Substitutions in a nanobody against a BolA family regulator

The target is a bacterial BolA family transcriptional regulator.

Target sequence: MLNHEVKQRIESGIQGAECLVSEFSGGNDHYSVVVIADAFDGQAALKRHRMIMELFQNEMNTGEVHALTIKTFTRQQWENEKQKMAAKPF

Starting nanobody, numbered sequentially along the chain: EVQLVESGGGLVQPGGSLRLSCAASGFTFDLLPKIGWVRRAPGKGEELVAYLVPVYGTTWYADSVKGRFTISADISKNTAYLQMNSLRVEDTAVYYCARKEYDEDTEEWFTYWGQGTLVTVSS

Co-folded model of the target and the binder:
Amino acid sequence: MLNHEVKQRIESGIQGAECLVSEFSGGNDHYSVVVIADAFDGQAALKRHRMIMELFQNEMNTGEVHALTIKTFTRQQWENEKQKMAAKPF
Amino acid sequence: EVQLVESGGGLVQPGGSLRLSCAASGFTFDLLPKIGWVRRAPGKGEELVAYLVPVYGTTWYADSVKGRFTISADISKNTAYLQMNSLRVEDTAVYYCARKEYDEDTEEWFTYWGQGTLVTVSS
Repeated sequence: MLNHEVKQRIESGIQGAECLVSEFSGGNDHYSVVVIADAFDGQAALKRHRMIMELFQNEMNTGEVHALTIKTFTRQQWENEKQKMAAKPF
Repeated sequence: EVQLVESGGGLVQPGGSLRLSCAASGFTFDLLPKIGWVRRAPGKGEELVAYLVPVYGTTWYADSVKGRFTISADISKNTAYLQMNSLRVEDTAVYYCARKEYDEDTEEWFTYWGQGTLVTVSS
């Protein structure tokens, strides 16, 4: 899949979601995604990941999506975590 | 097991060049980490040298190395590089790779460090 197709699938499948995506193999089959949505509020990481993985079930079965690394945030959580990342370089 | 392994250090004359590598293992590919280099000279404290933030595509360099050092990454190899040109005696230090990761389960950021690689710049 192309990066914009992965982004659009997630943003269409999760209400109010913003998705940051990177393909990292050069073969259009390995993705890292950061998904930001208030729909994740009150949900454990495992459930959030399943919500996203289910959007690609067919492509994972065919190998069109070979790997999908997922990080999820609510919008408030995303702003807080960006500040923590910036506060100390290391 | 998570590891960062530095390589490419050694002895070089002033004006020379070295390329340091930081190979990450046990990490899943992720666009979220901050990756960089810190150095410690004998008898001195730690100095932040450079870092890369892949999610924003941004780099940062200490004033002491700007124009001489370049940080880069090959994301498909999970490896970061520090190209060091026009080396000076004051660049002599142990260089540590660092990777700041987000743990979604604990909602915390953790920093992982390599064991270091020695760079000696001497006539």

Every structure and outcome reported here comes from a prediction model, not from measurement.

The first variant combines Y51M in CDR2 with A98F in CDR3. Both original residues lie against target F90, and Y51 also meets target P89. Predicted affinity falls sharply from the start, and the model finds no reliable pose. Losing a ring at 51 or adding bulk at 98 could spoil the fit around target F90.

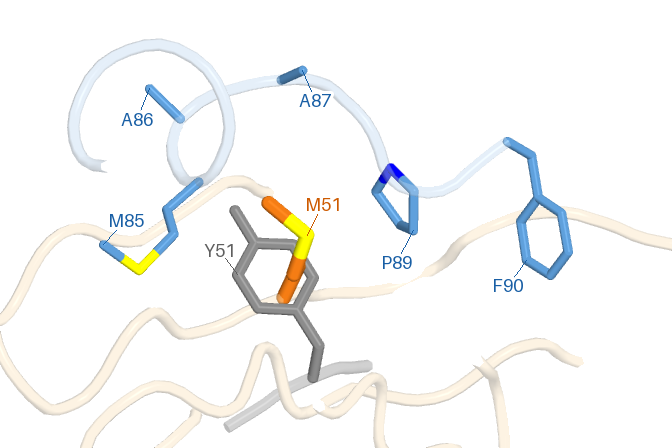
Y51M near target P89 and F90, with the old side chain gray, the new one orange and target residues blue. Throughout, dashed lines are the polar contacts of just the one model drawn; some don't hold up in repeat predictions, and the text doesn't count them.

L31T replaces a CDR1 leucine that rests on target V21, S22, S32 and V34 and hydrogen bonds through its backbone to target S32. By the model, this variant is far less likely to bind, and its placement is uncertain. Threonine is probably too short and polar to cover this patch.

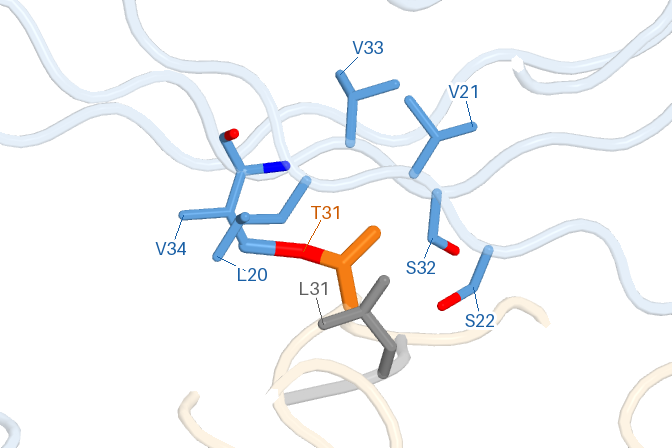
L31T beside target V21, S22, S32 and V34.

F29M and L32V change the same loop. Binder F29 contacts target F24 and S32, while binder L32 sits among target V34, K71, F73 and W78. The pair is predicted to weaken binding greatly. No dependable structure results, so the blame cannot be assigned to either change.

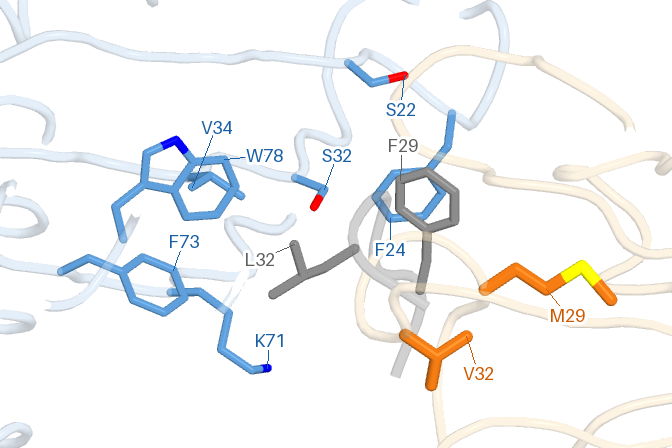
F29M and L32V with target F24, V34, F73 and W78.

K100A removes a CDR3 lysine that hydrogen bonds to the backbone of target K88 and leans on target F90. The result is a poorer predicted binder with no settled pose. Alanine presumably lacks both the reach and the donor group that this site uses.

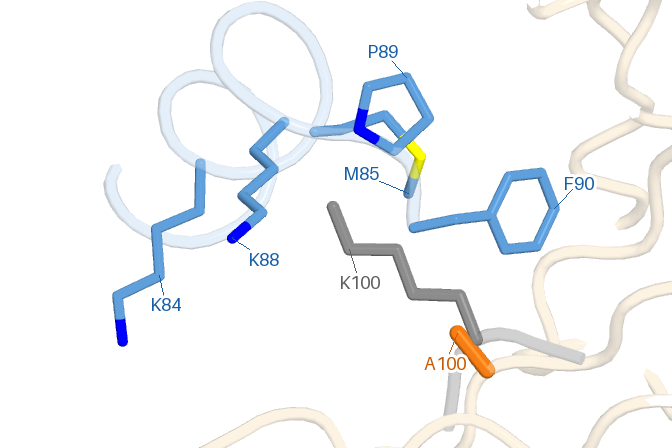
K100A near target K88, P89 and F90.

D30G and L31A trim adjacent side chains. Binder D30 forms a salt bridge with target K71 and a hydrogen bond with target S32, and binder L31 covers target V21 and V34. Predicted affinity drops steeply, leaving no trustworthy complex. Lost charge pairing, lost packing and a more flexible loop may all contribute.

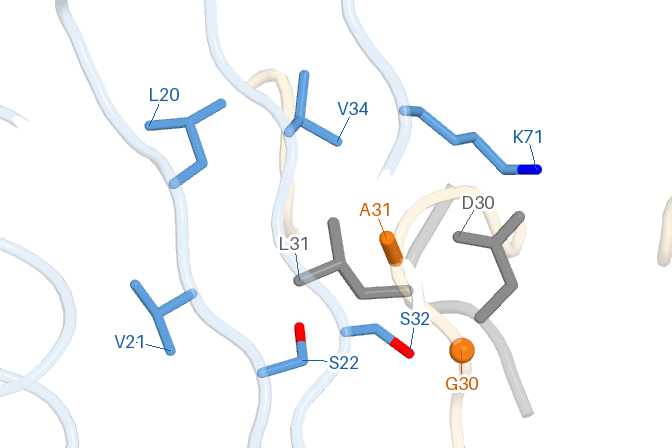
D30G and L31A with target V21, S32, V34 and K71.

A98V comes with Y102H. Binder A98 touches target F90, while binder Y102 lies on target K71, F73 and E81 and hydrogen bonds to target Q77. This is a much poorer predicted binder, and the model cannot place it reliably. Valine may crowd target F90, or histidine may cover less surface than tyrosine.

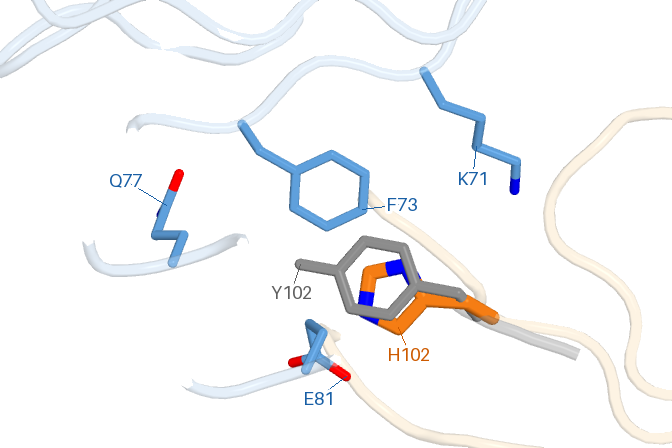
Y102H among target K71, F73, Q77 and E81.

F29L alone replaces the ring that contacts target F24 and S32. Predicted affinity is about unchanged, so the start remains the running best. Leucine keeps the contact with target F24 and a backbone hydrogen bond to target T69. It gives up target S32, and binder L31 loses target V34. An aromatic ring seems unnecessary at 29.

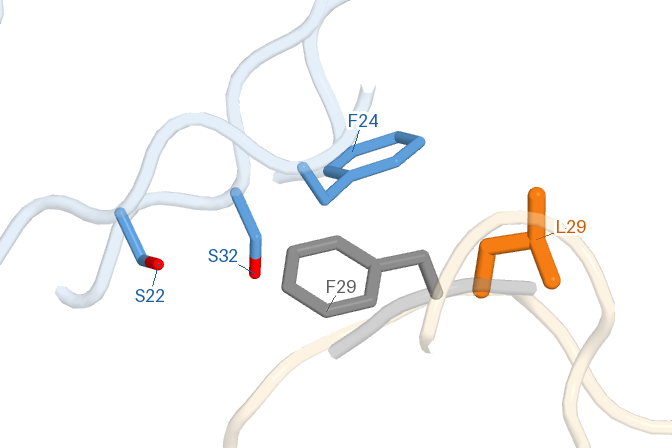
F29L beside target S22, F24 and S32.

L31W and A98M enlarge the leucine on target V21 and V34 and the alanine on target F90. The model rates binding far less likely and offers no firm pose. Either site may lack room for a bigger side chain.

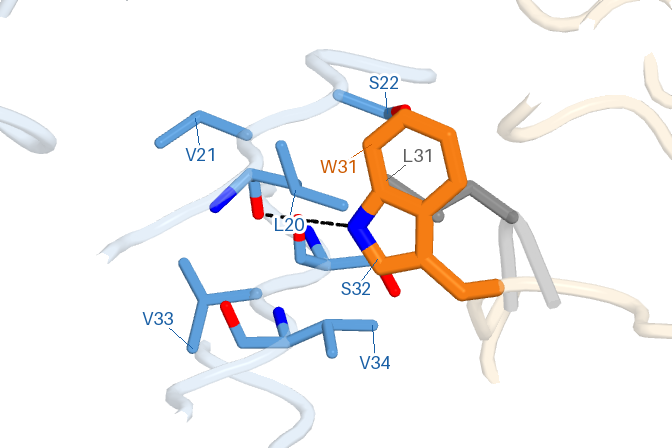
L31W near target V21, S22, S32 and V34.

K34R in CDR1 is paired with Y56F in CDR2. Binder K34 contacts target M85, P89 and F90 and hydrogen bonds to the backbone of that methionine, while binder Y56 touches target K82. Predicted affinity rises, and this variant becomes the running best. Binder R34 bonds to the backbone of target K84 instead, and binder F56 spreads across target W78, K82 and M85. A ring without a hydroxyl may suit this largely nonpolar helix face, though arginine could share the credit.

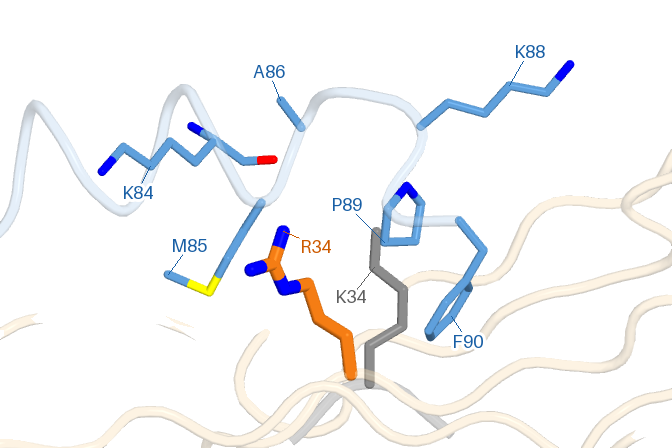
K34R with target K84, M85, P89 and F90.

On that background, L31E and F56L replace the leucine on the target's valine patch and the ring on target W78, K82 and M85. Together they are predicted to weaken binding severely, and the pose is unresolved. Burying a charge at 31 is a plausible cost, as is reduced coverage at 56.

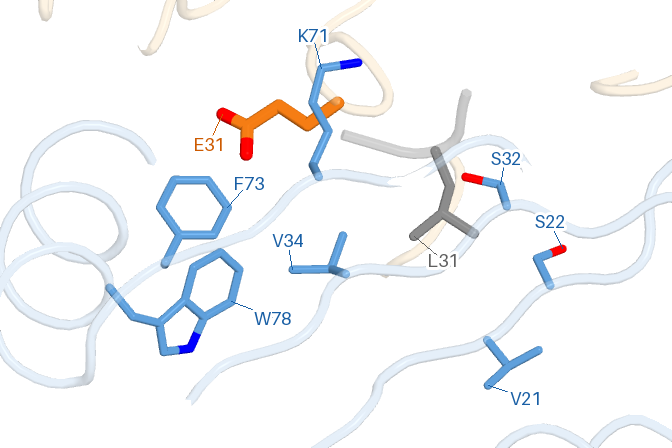
L31E with target V21, S22, S32 and V34.

T28R changes a threonine that only grazes target T69, while F56Y returns the hydroxyl to the ring against the target helix. Predicted affinity falls. Binder R28 reaches target F24, and binder Y56 keeps target W78 and K82 but loses M85. This fits a preference for phenylalanine at 56, although the arginine may also matter.

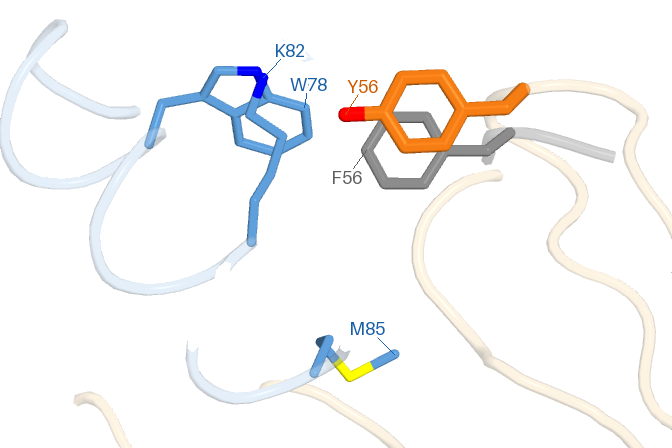
F56Y beside target W78, K82 and M85.

F29M and D30E alter the ring on target F24 and the aspartate that touches target T69 and pairs with target K71. The variant is far less likely to bind, by the model, and has no credible pose. The charge is retained, so glutamate's extra length may be at fault, or else methionine, now present in two poor variants.

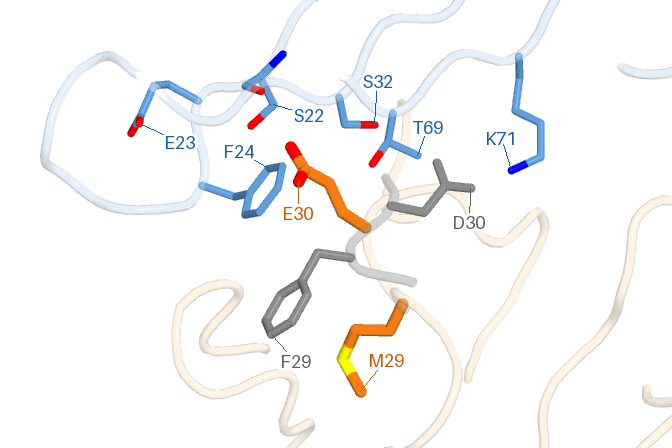
F29M and D30E near target F24, T69 and K71.

R34F replaces the arginine that bonds to the backbone of target K84 and rests on target M85 and P89. It gives a poorer predicted binder. Phenylalanine contacts target M85, P89 and F90 but makes no hydrogen bond, and binder F56 loses target M85. Position 34 appears to benefit from a long hydrogen bond donor.

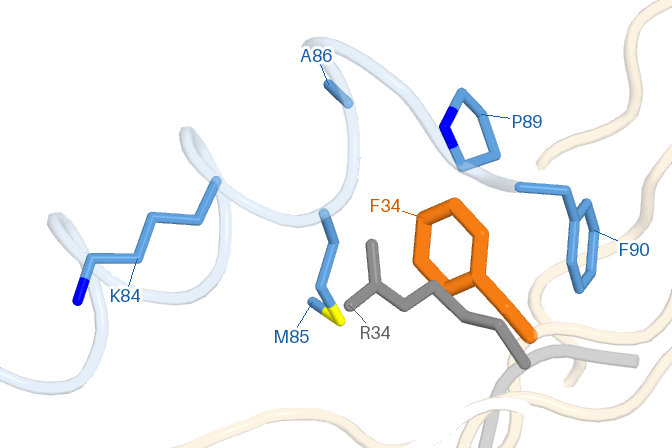
R34F among target K84, M85, P89 and F90.

I35H and Y102L change an isoleucine that just brushes target F90 and a tyrosine on target F73 and E81. Predicted affinity declines. The binder shifts, with its H35 making no lasting contact and its L102 meeting target E81 and M85. The salt bridge from binder D30 to target K71 disappears, as does the backbone bond from binder L31 to target S32. These losses probably outweigh the contacts gained elsewhere in CDR1.

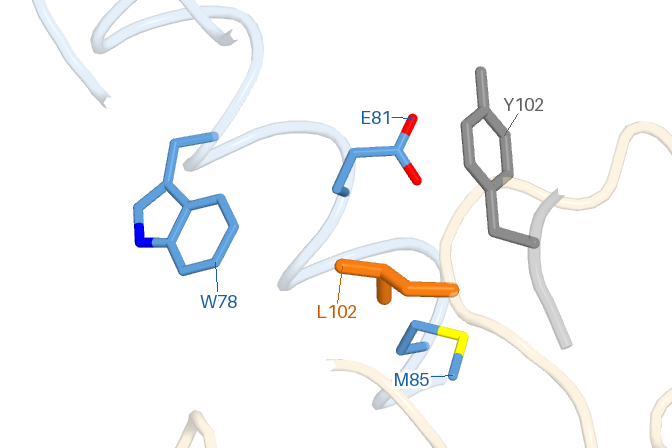
Y102L near target W78, E81 and M85, with the old binder laid onto the new pose.

P33S replaces a CDR1 proline that has no stable contact with the target. The substitution is predicted to strengthen binding and joins the running best. Serine makes no stable contact either, but neighboring binder R34 trades its bond to the backbone of target K84 for bonds to those of K88 and P89, and gains contact with target F90. Removing proline may free the loop to position the arginine better.

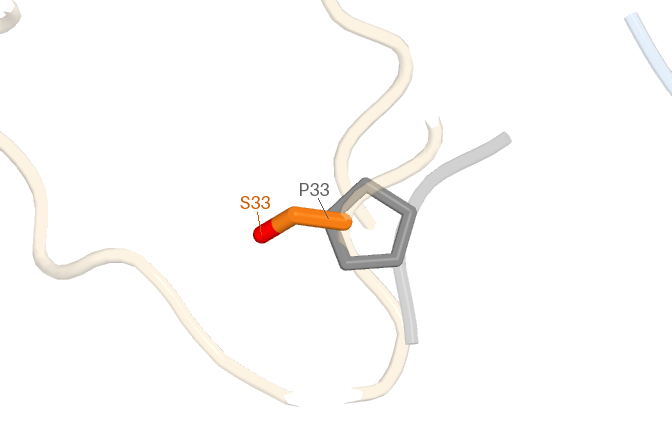
P33S, with no target residue close enough to be drawn.

T28V and Y51N change the threonine on target T69 and the tyrosine on target P89 and F90. By the model, binding is about as likely as before, and neither is kept. Binder V28 only skims target T69. Binder N51 retains both contacts and bonds to the backbone of target P89, while binder R34 loses its bonds to the target backbone. The gains and losses may cancel.

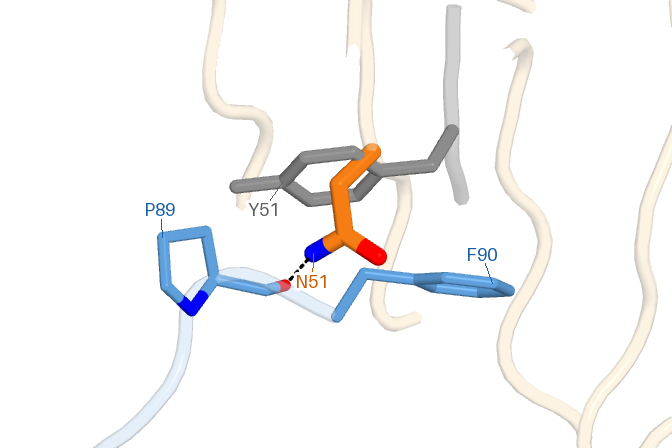
Y51N beside target P89 and F90.

F29L is now combined with L32V. In the running best, F29 has only a glancing contact with target T69, and L32 sits among target V34, K71, F73 and W78. This is a better predicted binder, and both substitutions are carried forward. Binder L29 stays peripheral and V32 loses only target V34, while binder R34 gains target P89 and binder V55 gains target L20. The contacts do not clearly explain the gain. Methionine now looks the likelier problem in the earlier F29M and L32V pair, although the background differs.

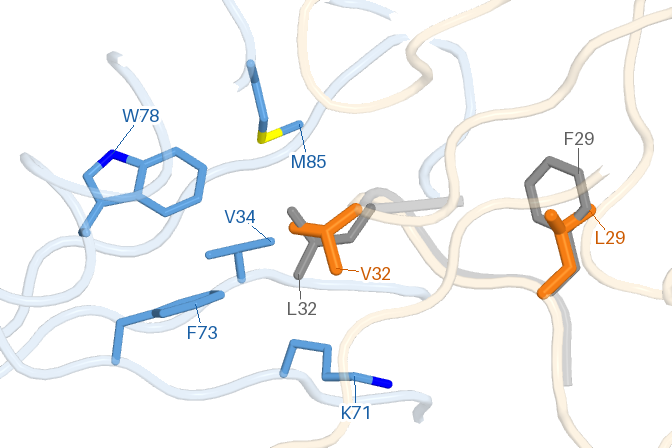
F29L and L32V with target V34, K71, F73 and W78.

E104F and W109Y both lie in CDR3. Binder E104 hydrogen bonds to target H49 and T72 and touches target A45 and K71. Binder W109 bonds to target E81 and rests on target M85. Predicted affinity falls a long way, with no reliable complex to inspect. Phenylalanine cannot reproduce glutamate's hydrogen bonds, a likely cost, but the tyrosine may contribute too.

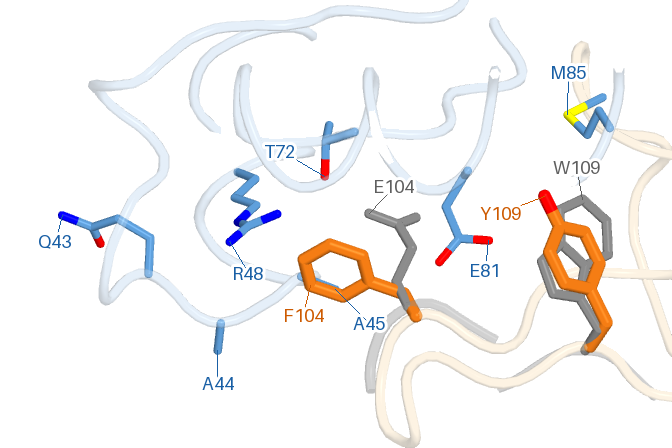
E104F and W109Y near target A45, T72, E81 and M85.

D30N and L52Y replace the aspartate paired with target K71 and a CDR2 leucine on target F24. The model makes this variant much less likely to bind and leaves its position in doubt. Neutralizing the aspartate or crowding target F24 could each account for it.

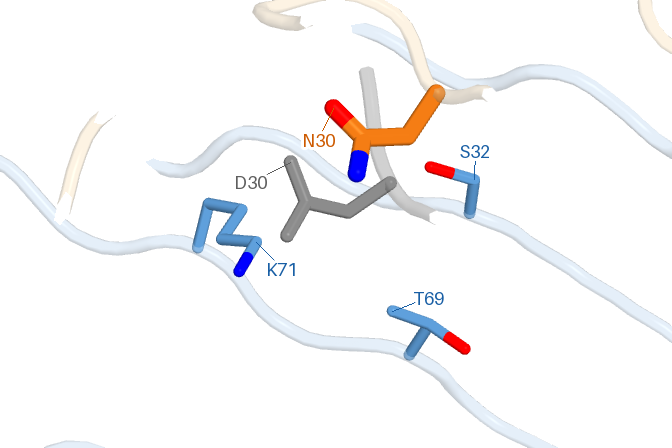
D30N beside target S32, T69 and K71.

The best design of the series carries F29L, L32V, P33S, K34R and Y56F. It is a far better predicted binder than the start, and its interface is modelled with confidence.

Final sequence: EVQLVESGGGLVQPGGSLRLSCAASGFTLDLVSRIGWVRRAPGKGEELVAYLVPVFGTTWYADSVKGRFTISADISKNTAYLQMNSLRVEDTAVYYCARKEYDEDTEEWFTYWGQGTLVTVSS

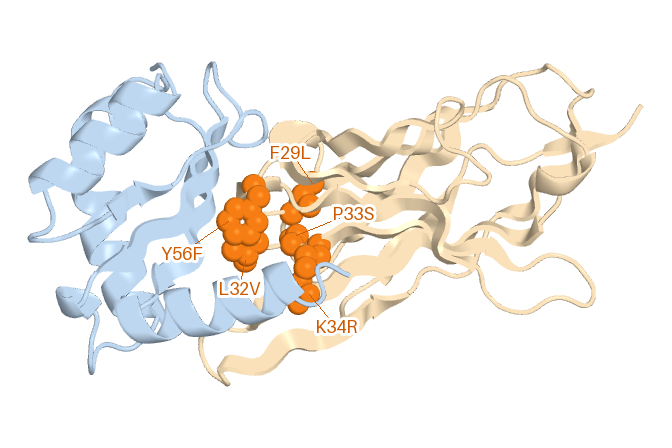
The whole final complex, with the target pale blue, the binder pale orange and side chains that differ from the start as orange spheres.

Against the target's strands, the predictions favor a binder with aspartate at 30 to pair with target K71, leucine at 31 to cover target V21 and V34, and an aliphatic residue at 32 against target F73 and W78. Along the target's last helix and tail, they favor phenylalanine at binder 56 and long basic side chains at 34 and 100, with serine rather than proline at 33. They also support keeping binder A98 small beside target F90, Y102 on target F73, E104 bonded to target H49 and T72, and W109 bonded to target E81. The evidence for 30, 32, 56, 98, 102, 104 and 109 comes only from paired substitutions.

Binder position 29 accepts leucine, and 28 and 51 tolerate valine and asparagine together. The clearest things to avoid are replacing leucine at 31, putting phenylalanine at 34 and truncating the lysine at 100. Variants with methionine at 29, any tested change at 30 or added bulk at 98 are also much poorer predicted binders, though each carries a second substitution.